Nanobody design against a Spirochaetota YlbF family regulator

The target is a YlbF family regulator from a Spirochaetota bacterium, possibly a single domain of it: MSDIEDIKQKAYELANSIAEHPVATRYFSLLQQMNEDEEALQLLSRLVEHGKKLNQKMESGEIDIENDPVSVELREALIEKPLVKEFVTAQNEYLGLIKEIMEILHHRLNP

The starting nanobody (VHH) is: QVQLVESGGGLVQAGDSLRLSCAASGRLSLFYAVAWFRQAPGKEREFVAAILWSDGSTYYADSVRGRFTISKDNAKNTVNLRMNSLKSEDTAIYYCAANYNELAIFLGKDEDSNYWGQGTQVTVSS

The site is mostly helical. The binder's CDR3 loop covers a hydrophobic patch that includes target Leu47, Val48, Leu54, Leu78 and Val88, and forms backbone hydrogen bonds with target Asn92. CDR1 reaches the target's charged Lys99, Glu100 and Glu103, while CDR2 lies against target Met58. All structures and outcomes here are computed predictions, with no laboratory measurement behind them. Every mutation is in the binder, and each variant is built on and compared with the best design so far.

In CDR3, p.Gly108Pro is predicted to be deleterious. The glycine has no stable target contact, yet the variant cannot be placed reliably on the target. Proline may restrict a backbone shape that the loop needs.

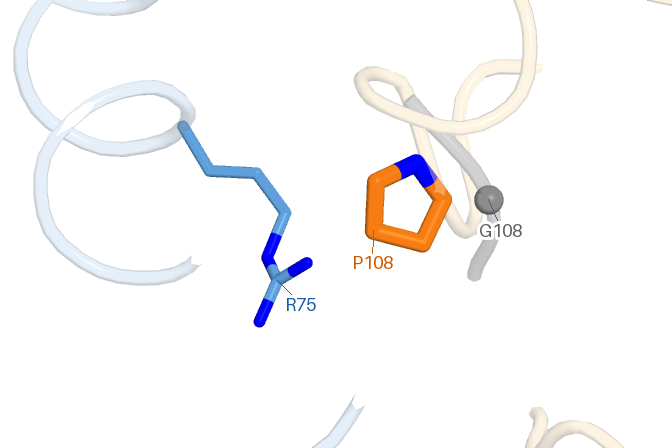
The p.Gly108Pro site beside target Arg75, with the old residue in gray, the new in orange and the target in blue. The close-ups each come from a single predicted structure, whose polar contacts are dashed; a bond that most other predictions lack is treated as absent in the text.

With p.Asn99Glu in CDR3, predicted binding is greatly reduced. The asparagine only grazes target Asn92, and glutamate leaves no dependable binding arrangement. A longer, charged side chain may fit poorly beside the hydrogen bonds there.

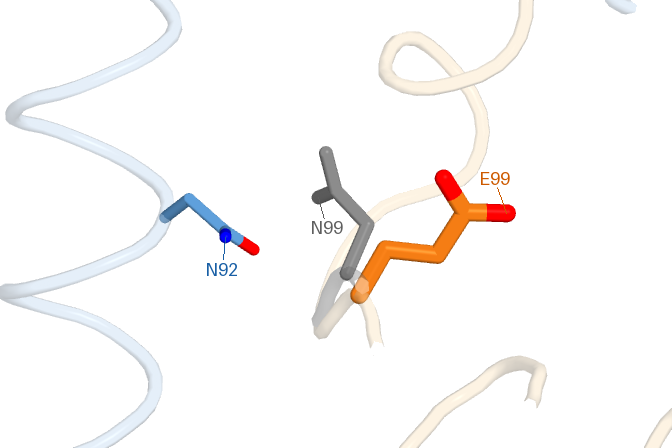
Close-up of p.Asn99Glu with target Asn92.

The CDR3 mutation p.Tyr100Gln is predicted to destabilize the complex severely. The tyrosine rests against target Asn92 and Gly96 and makes a backbone hydrogen bond to Asn92. The variant's placement is uncertain, perhaps because glutamine cannot cover the flat surface around a helical glycine as a ring does.

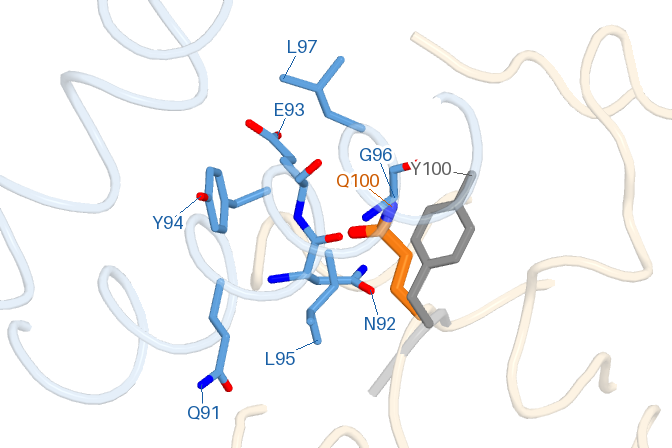
The p.Tyr100Gln variant overlaid on the earlier pose, near target Asn92, Leu95 and Gly96.

Pairing p.Leu30Arg in CDR1 with p.Phe106Leu in CDR3 gives much lower predicted affinity. Binder Leu30 originally meets target Lys99, Glu100 and Glu103, while binder Phe106 covers target Leu47, His50, Gly51 and Leu54. No convincing complex emerges, and the two effects cannot be separated.

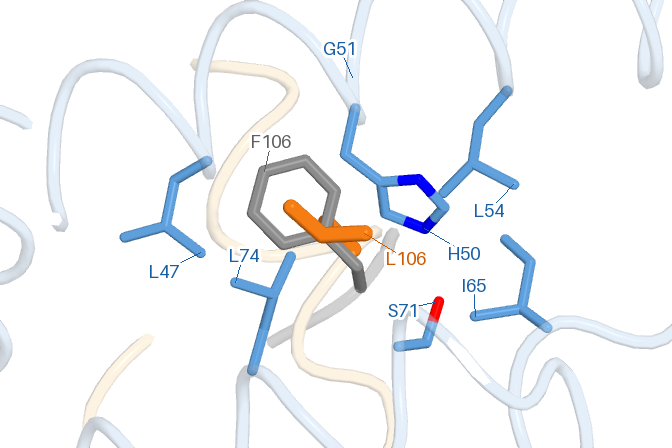
Close-up of p.Phe106Leu among target Leu47, His50 and Leu54.

A variant carrying p.Asp112Lys in CDR3 is less likely to bind, by the model. The aspartate sits just within reach of target Lys85 and Thr89. Reversing its charge could repel that lysine, though the new geometry is too uncertain to confirm this.

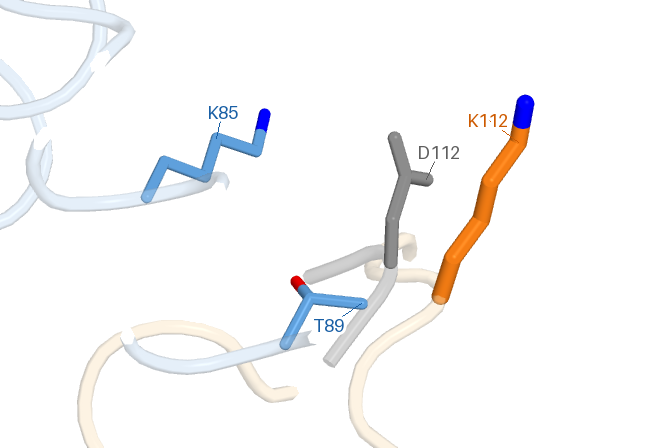
Close-up of p.Asp112Lys with target Lys85 and Thr89.

Together, p.Leu30Val, p.Phe106Leu and p.Asp112Trp are predicted to be neutral. Valine and leucine keep much of the earlier packing, and tryptophan finds no lasting partner. Binder Tyr100 gains contacts with target Leu95 and Glu100, while binder Ser113 loses target Thr89 and Asn92. Leucine being tolerated here hints that arginine drove the earlier pair's loss. The starting nanobody remains the best design so far.

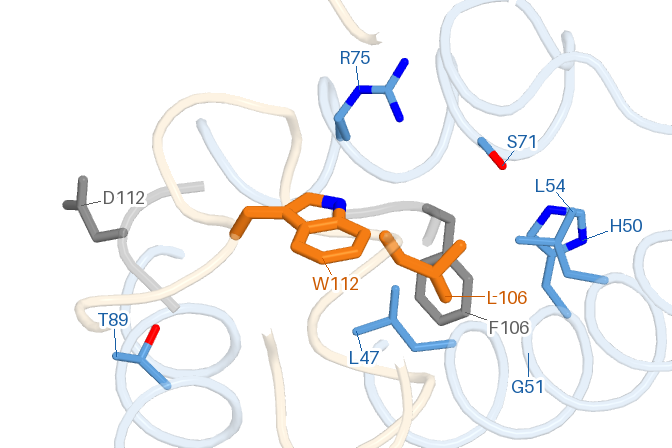
Mutations p.Phe106Leu and p.Asp112Trp, with target Leu47, His50, Leu54 and Thr89.

Predicted binding is reduced by the CDR3 combination p.Ile105Leu, p.Asp110Tyr and p.Ser113Thr. Beforehand, the isoleucine skims target Leu54, Ile65 and Arg75, the aspartate has no regular partner, and the serine touches target Thr89 and makes a backbone hydrogen bond to Asn92. Without a reliable structure for the variant, contacts cannot identify the cause.

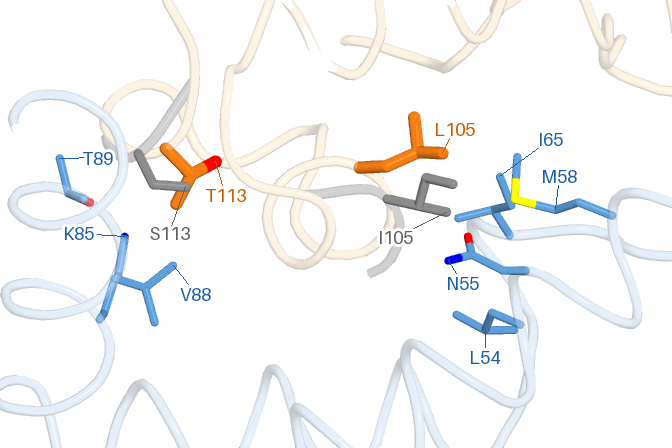
Mutations p.Ser113Thr and p.Ile105Leu, with target Leu54, Ile65 and Thr89.

The combination p.Leu30Ser, p.Tyr100Asn and p.Ser113Asn is predicted to be strongly deleterious. It alters the CDR1 contact with target Glu100 and Glu103 and both replaced CDR3 residues adjoin target Asn92. The binder no longer docks convincingly. Loss of nonpolar surface is a plausible reason, although no mutation is isolated.

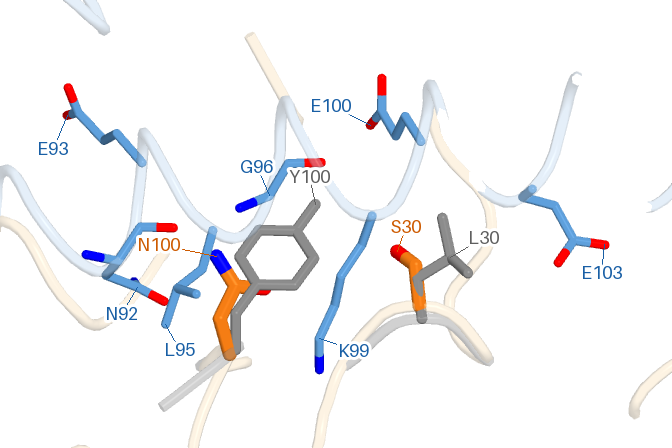
Mutations p.Tyr100Asn and p.Leu30Ser overlaid on the earlier pose, with target Asn92, Gly96 and Glu103.

Combining p.Tyr59Gly in CDR2 with p.Leu103Phe in CDR3 is predicted to be beneficial. Where leucine touches target Val48, phenylalanine also reaches Leu47 and Val88, apparently filling more of the hydrophobic patch. Glycine gives up most of the tyrosine's contact with target Met58, but binder Leu52, Ser57 and Arg65 now meet target Met58, Glu59 and Gly61, respectively. Binder Asn101 loses its hydrogen bond to target Gln91. Either mutation could account for the gain, and both are carried forward.

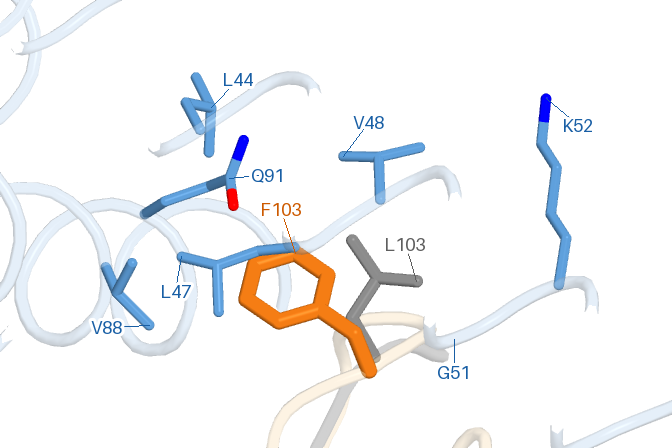
Close-up of p.Leu103Phe among target Leu44, Leu47, Val48 and Val88.

On this background, p.Tyr100Trp makes predicted affinity far lower. The tyrosine lies along target Asn92, Leu95, Gly96 and Lys99, whereas tryptophan yields no trustworthy placement. Being aromatic seems insufficient, and the larger ring system may not fit.

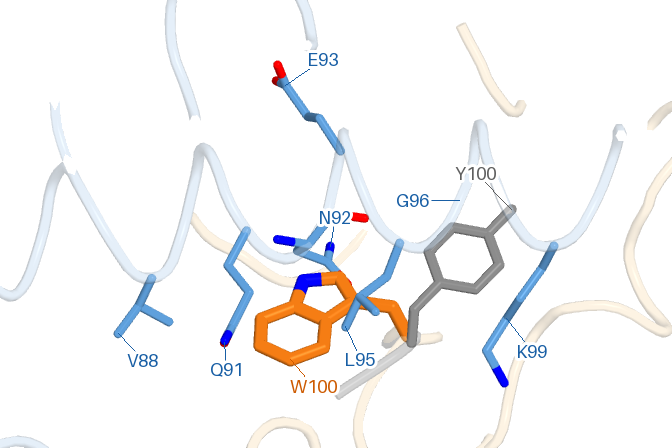
The p.Tyr100Trp variant overlaid on the earlier pose, near target Asn92, Gly96 and Lys99.

With p.Tyr100Gln and p.Glu102Leu in CDR3, the nanobody is far less likely to bind, by the model. The glutamate only brushes target Gly51 and Lys52, and the variant has no well-defined complex. Losing the tyrosine's packing may be explanation enough, given the earlier result for glutamine alone.

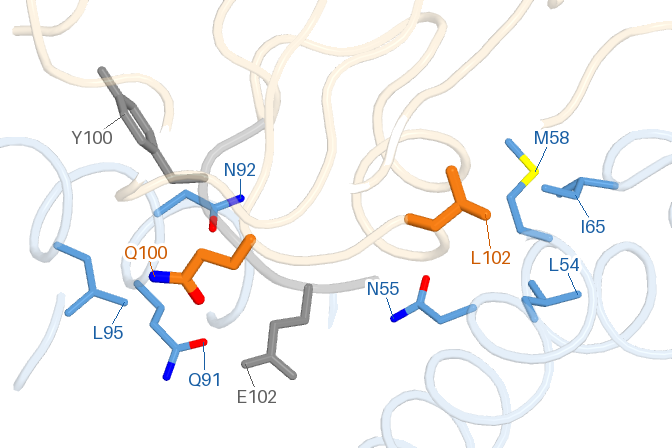
Mutations p.Tyr100Gln and p.Glu102Leu, with target Asn55, Gln91, Asn92 and Leu95.

In CDR2, p.Gly59Ile is predicted to destabilize the complex. Isoleucine contacts target Met58, Ile63 and Ile65, more than glycine does. However, binder Ser57 loses target Glu59, and binder Lys109 loses its salt bridge to target Glu66. Bulk here may hold neighboring residues away from the target.

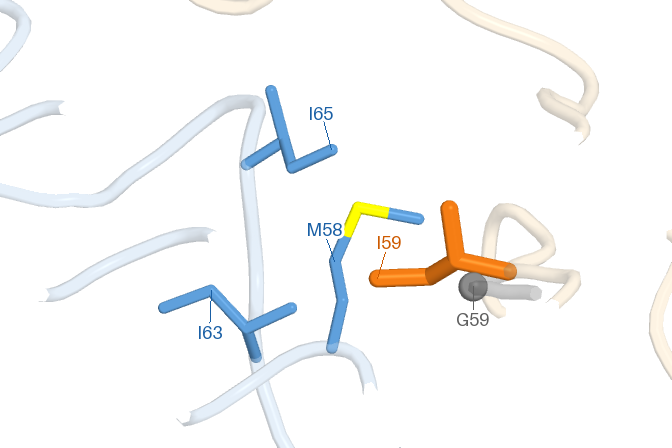
Close-up of p.Gly59Ile with target Met58, Ile63 and Ile65.

Predicted binding is essentially unchanged by p.Phe106Asn. The ring lies against target Gly51, Leu54, Asn55, Met58 and Ile65, while asparagine holds no persistent contact. Binder Glu102 gains a backbone hydrogen bond to target Asn55, and binder Phe47 loses target Glu66. The ring thus seems to contribute less than its contacts suggest. The mutation is not kept.

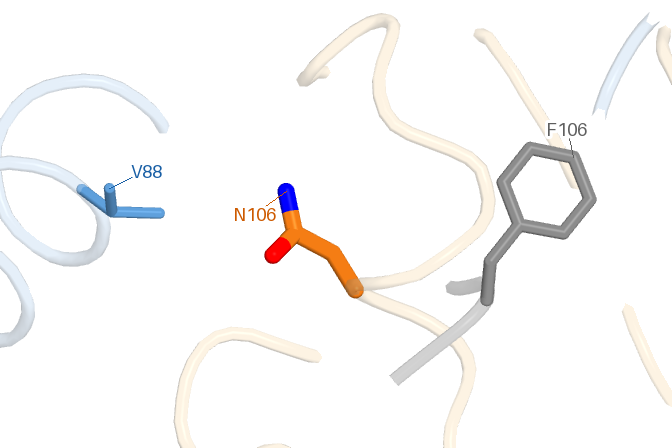
The p.Phe106Asn site with target Val88, showing the old binder overlaid on the new pose.

The CDR3 set p.Phe106Val, p.Gly108Ile and p.Ser113Asn gives higher predicted affinity. Valine sits against target His50, Ser71 and Leu74, and takes over from binder Leu107 a backbone hydrogen bond to target Arg75. Isoleucine has no consistent partner, and asparagine keeps the backbone bond to target Asn92 but loses packing against Val88 and Thr89. Binder Asn101 gains contacts with target Val88 and Asn92, suggesting that the loop resettles. All three mutations are carried forward, with no way to apportion credit.

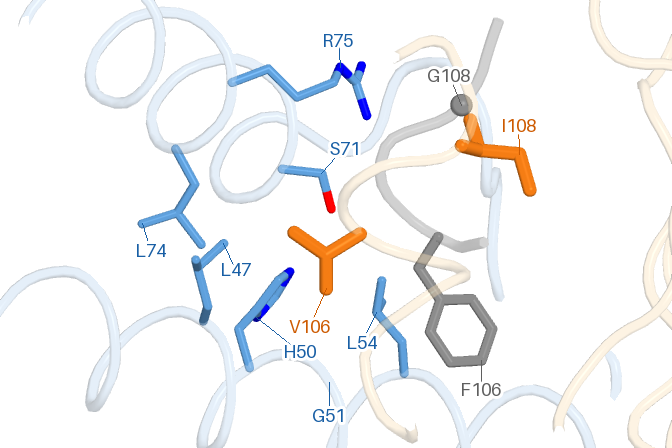
Mutations p.Phe106Val and p.Gly108Ile, with target His50, Ser71, Leu74 and Arg75.

Reverting two positions through p.Gly59Tyr and p.Val106Phe is predicted to be highly deleterious. Both rings find partners: tyrosine meets target Asn55, Met58 and Glu59, and phenylalanine meets target Leu47, His50, Gly51 and Leu54. Yet binder Leu52, Ser57 and Ile105 lose target Asn55, Met58 and Leu54, respectively. One or both rings may crowd out their neighbors.

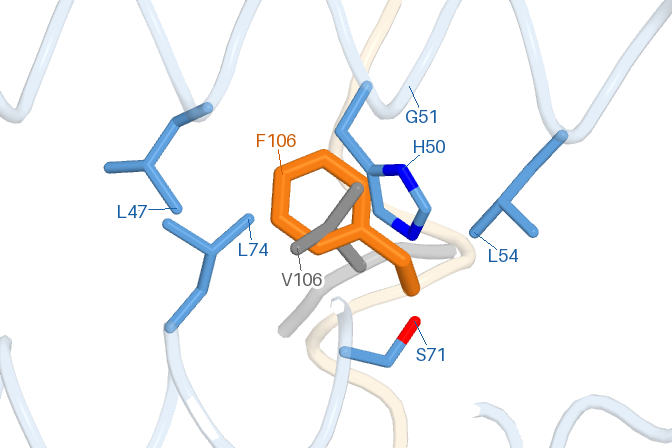
Close-up of p.Val106Phe among target Leu47, His50 and Leu54.

The CDR3 mutation p.Asn99Ser is predicted to stabilize the complex. Serine hydrogen-bonds to target Asn92, which the asparagine hardly engages, and binder Asn101 adds a backbone bond to the same residue. Binder Val106 trades target His50 for Leu47 and Leu54, while binder Tyr100 loses target Lys99 and binder Glu102 loses its bond to target Asn55. A short hydroxyl side chain appears to suit this spot better than an amide or a longer acid, and it is kept.

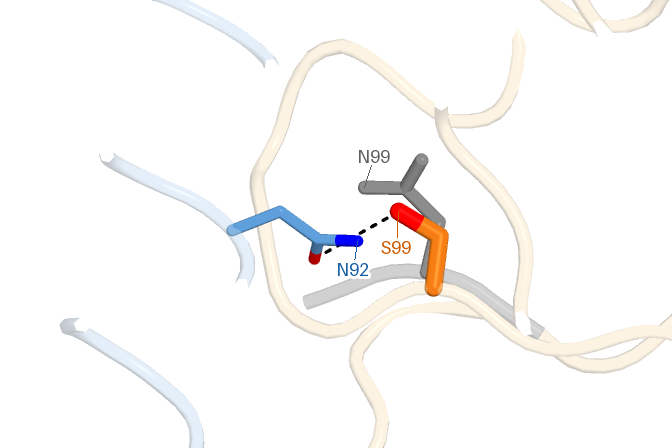
Close-up of p.Asn99Ser with target Asn92.

The best design overall carries p.Tyr59Gly, p.Asn99Ser, p.Leu103Phe, p.Phe106Val, p.Gly108Ile and p.Ser113Asn, and its predicted binding is greatly improved over the start, with a confidently modelled interface: QVQLVESGGGLVQAGDSLRLSCAASGRLSLFYAVAWFRQAPGKEREFVAAILWSDGSTGYADSVRGRFTISKDNAKNTVNLRMNSLKSEDTAIYYCAASYNEFAIVLIKDEDNNYWGQGTQVTVSS

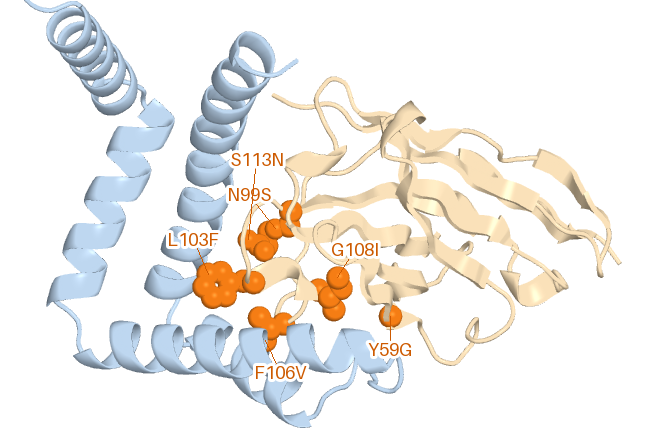
The whole final complex, with the target in pale blue, the binder in pale orange and side chains that differ from the start as orange spheres.

The predictions favor a binder that surrounds target Asn92 with hydrogen bonds, through binder Ser99 and backbone bonds involving positions 100, 101 and 113. Single mutations support a small polar side chain at binder position 99, tyrosine at 100 and glycine over isoleucine at 59. On the target's hydrophobic patch, the favored design places binder Phe103 alongside aliphatic Ile105, Val106 and Leu107. Support for Phe103 and Val106, as for Ile108 and Asn113, comes only from combinations, and position 106 does not appear to need a ring.

At the rim of the modelled interface, binder Leu30 lies against target Lys99, Glu100 and Glu103, binder Lys109 pairs with target Glu66, and binder Asp110 and Asp112 pair with target Lys85. The predictions argue against replacing binder Tyr100, restoring bulk at 59, or introducing glutamate at 99, proline at 108 or lysine at 112. They also favor judging a side chain by what its neighbors gain or lose as well as by its own contacts.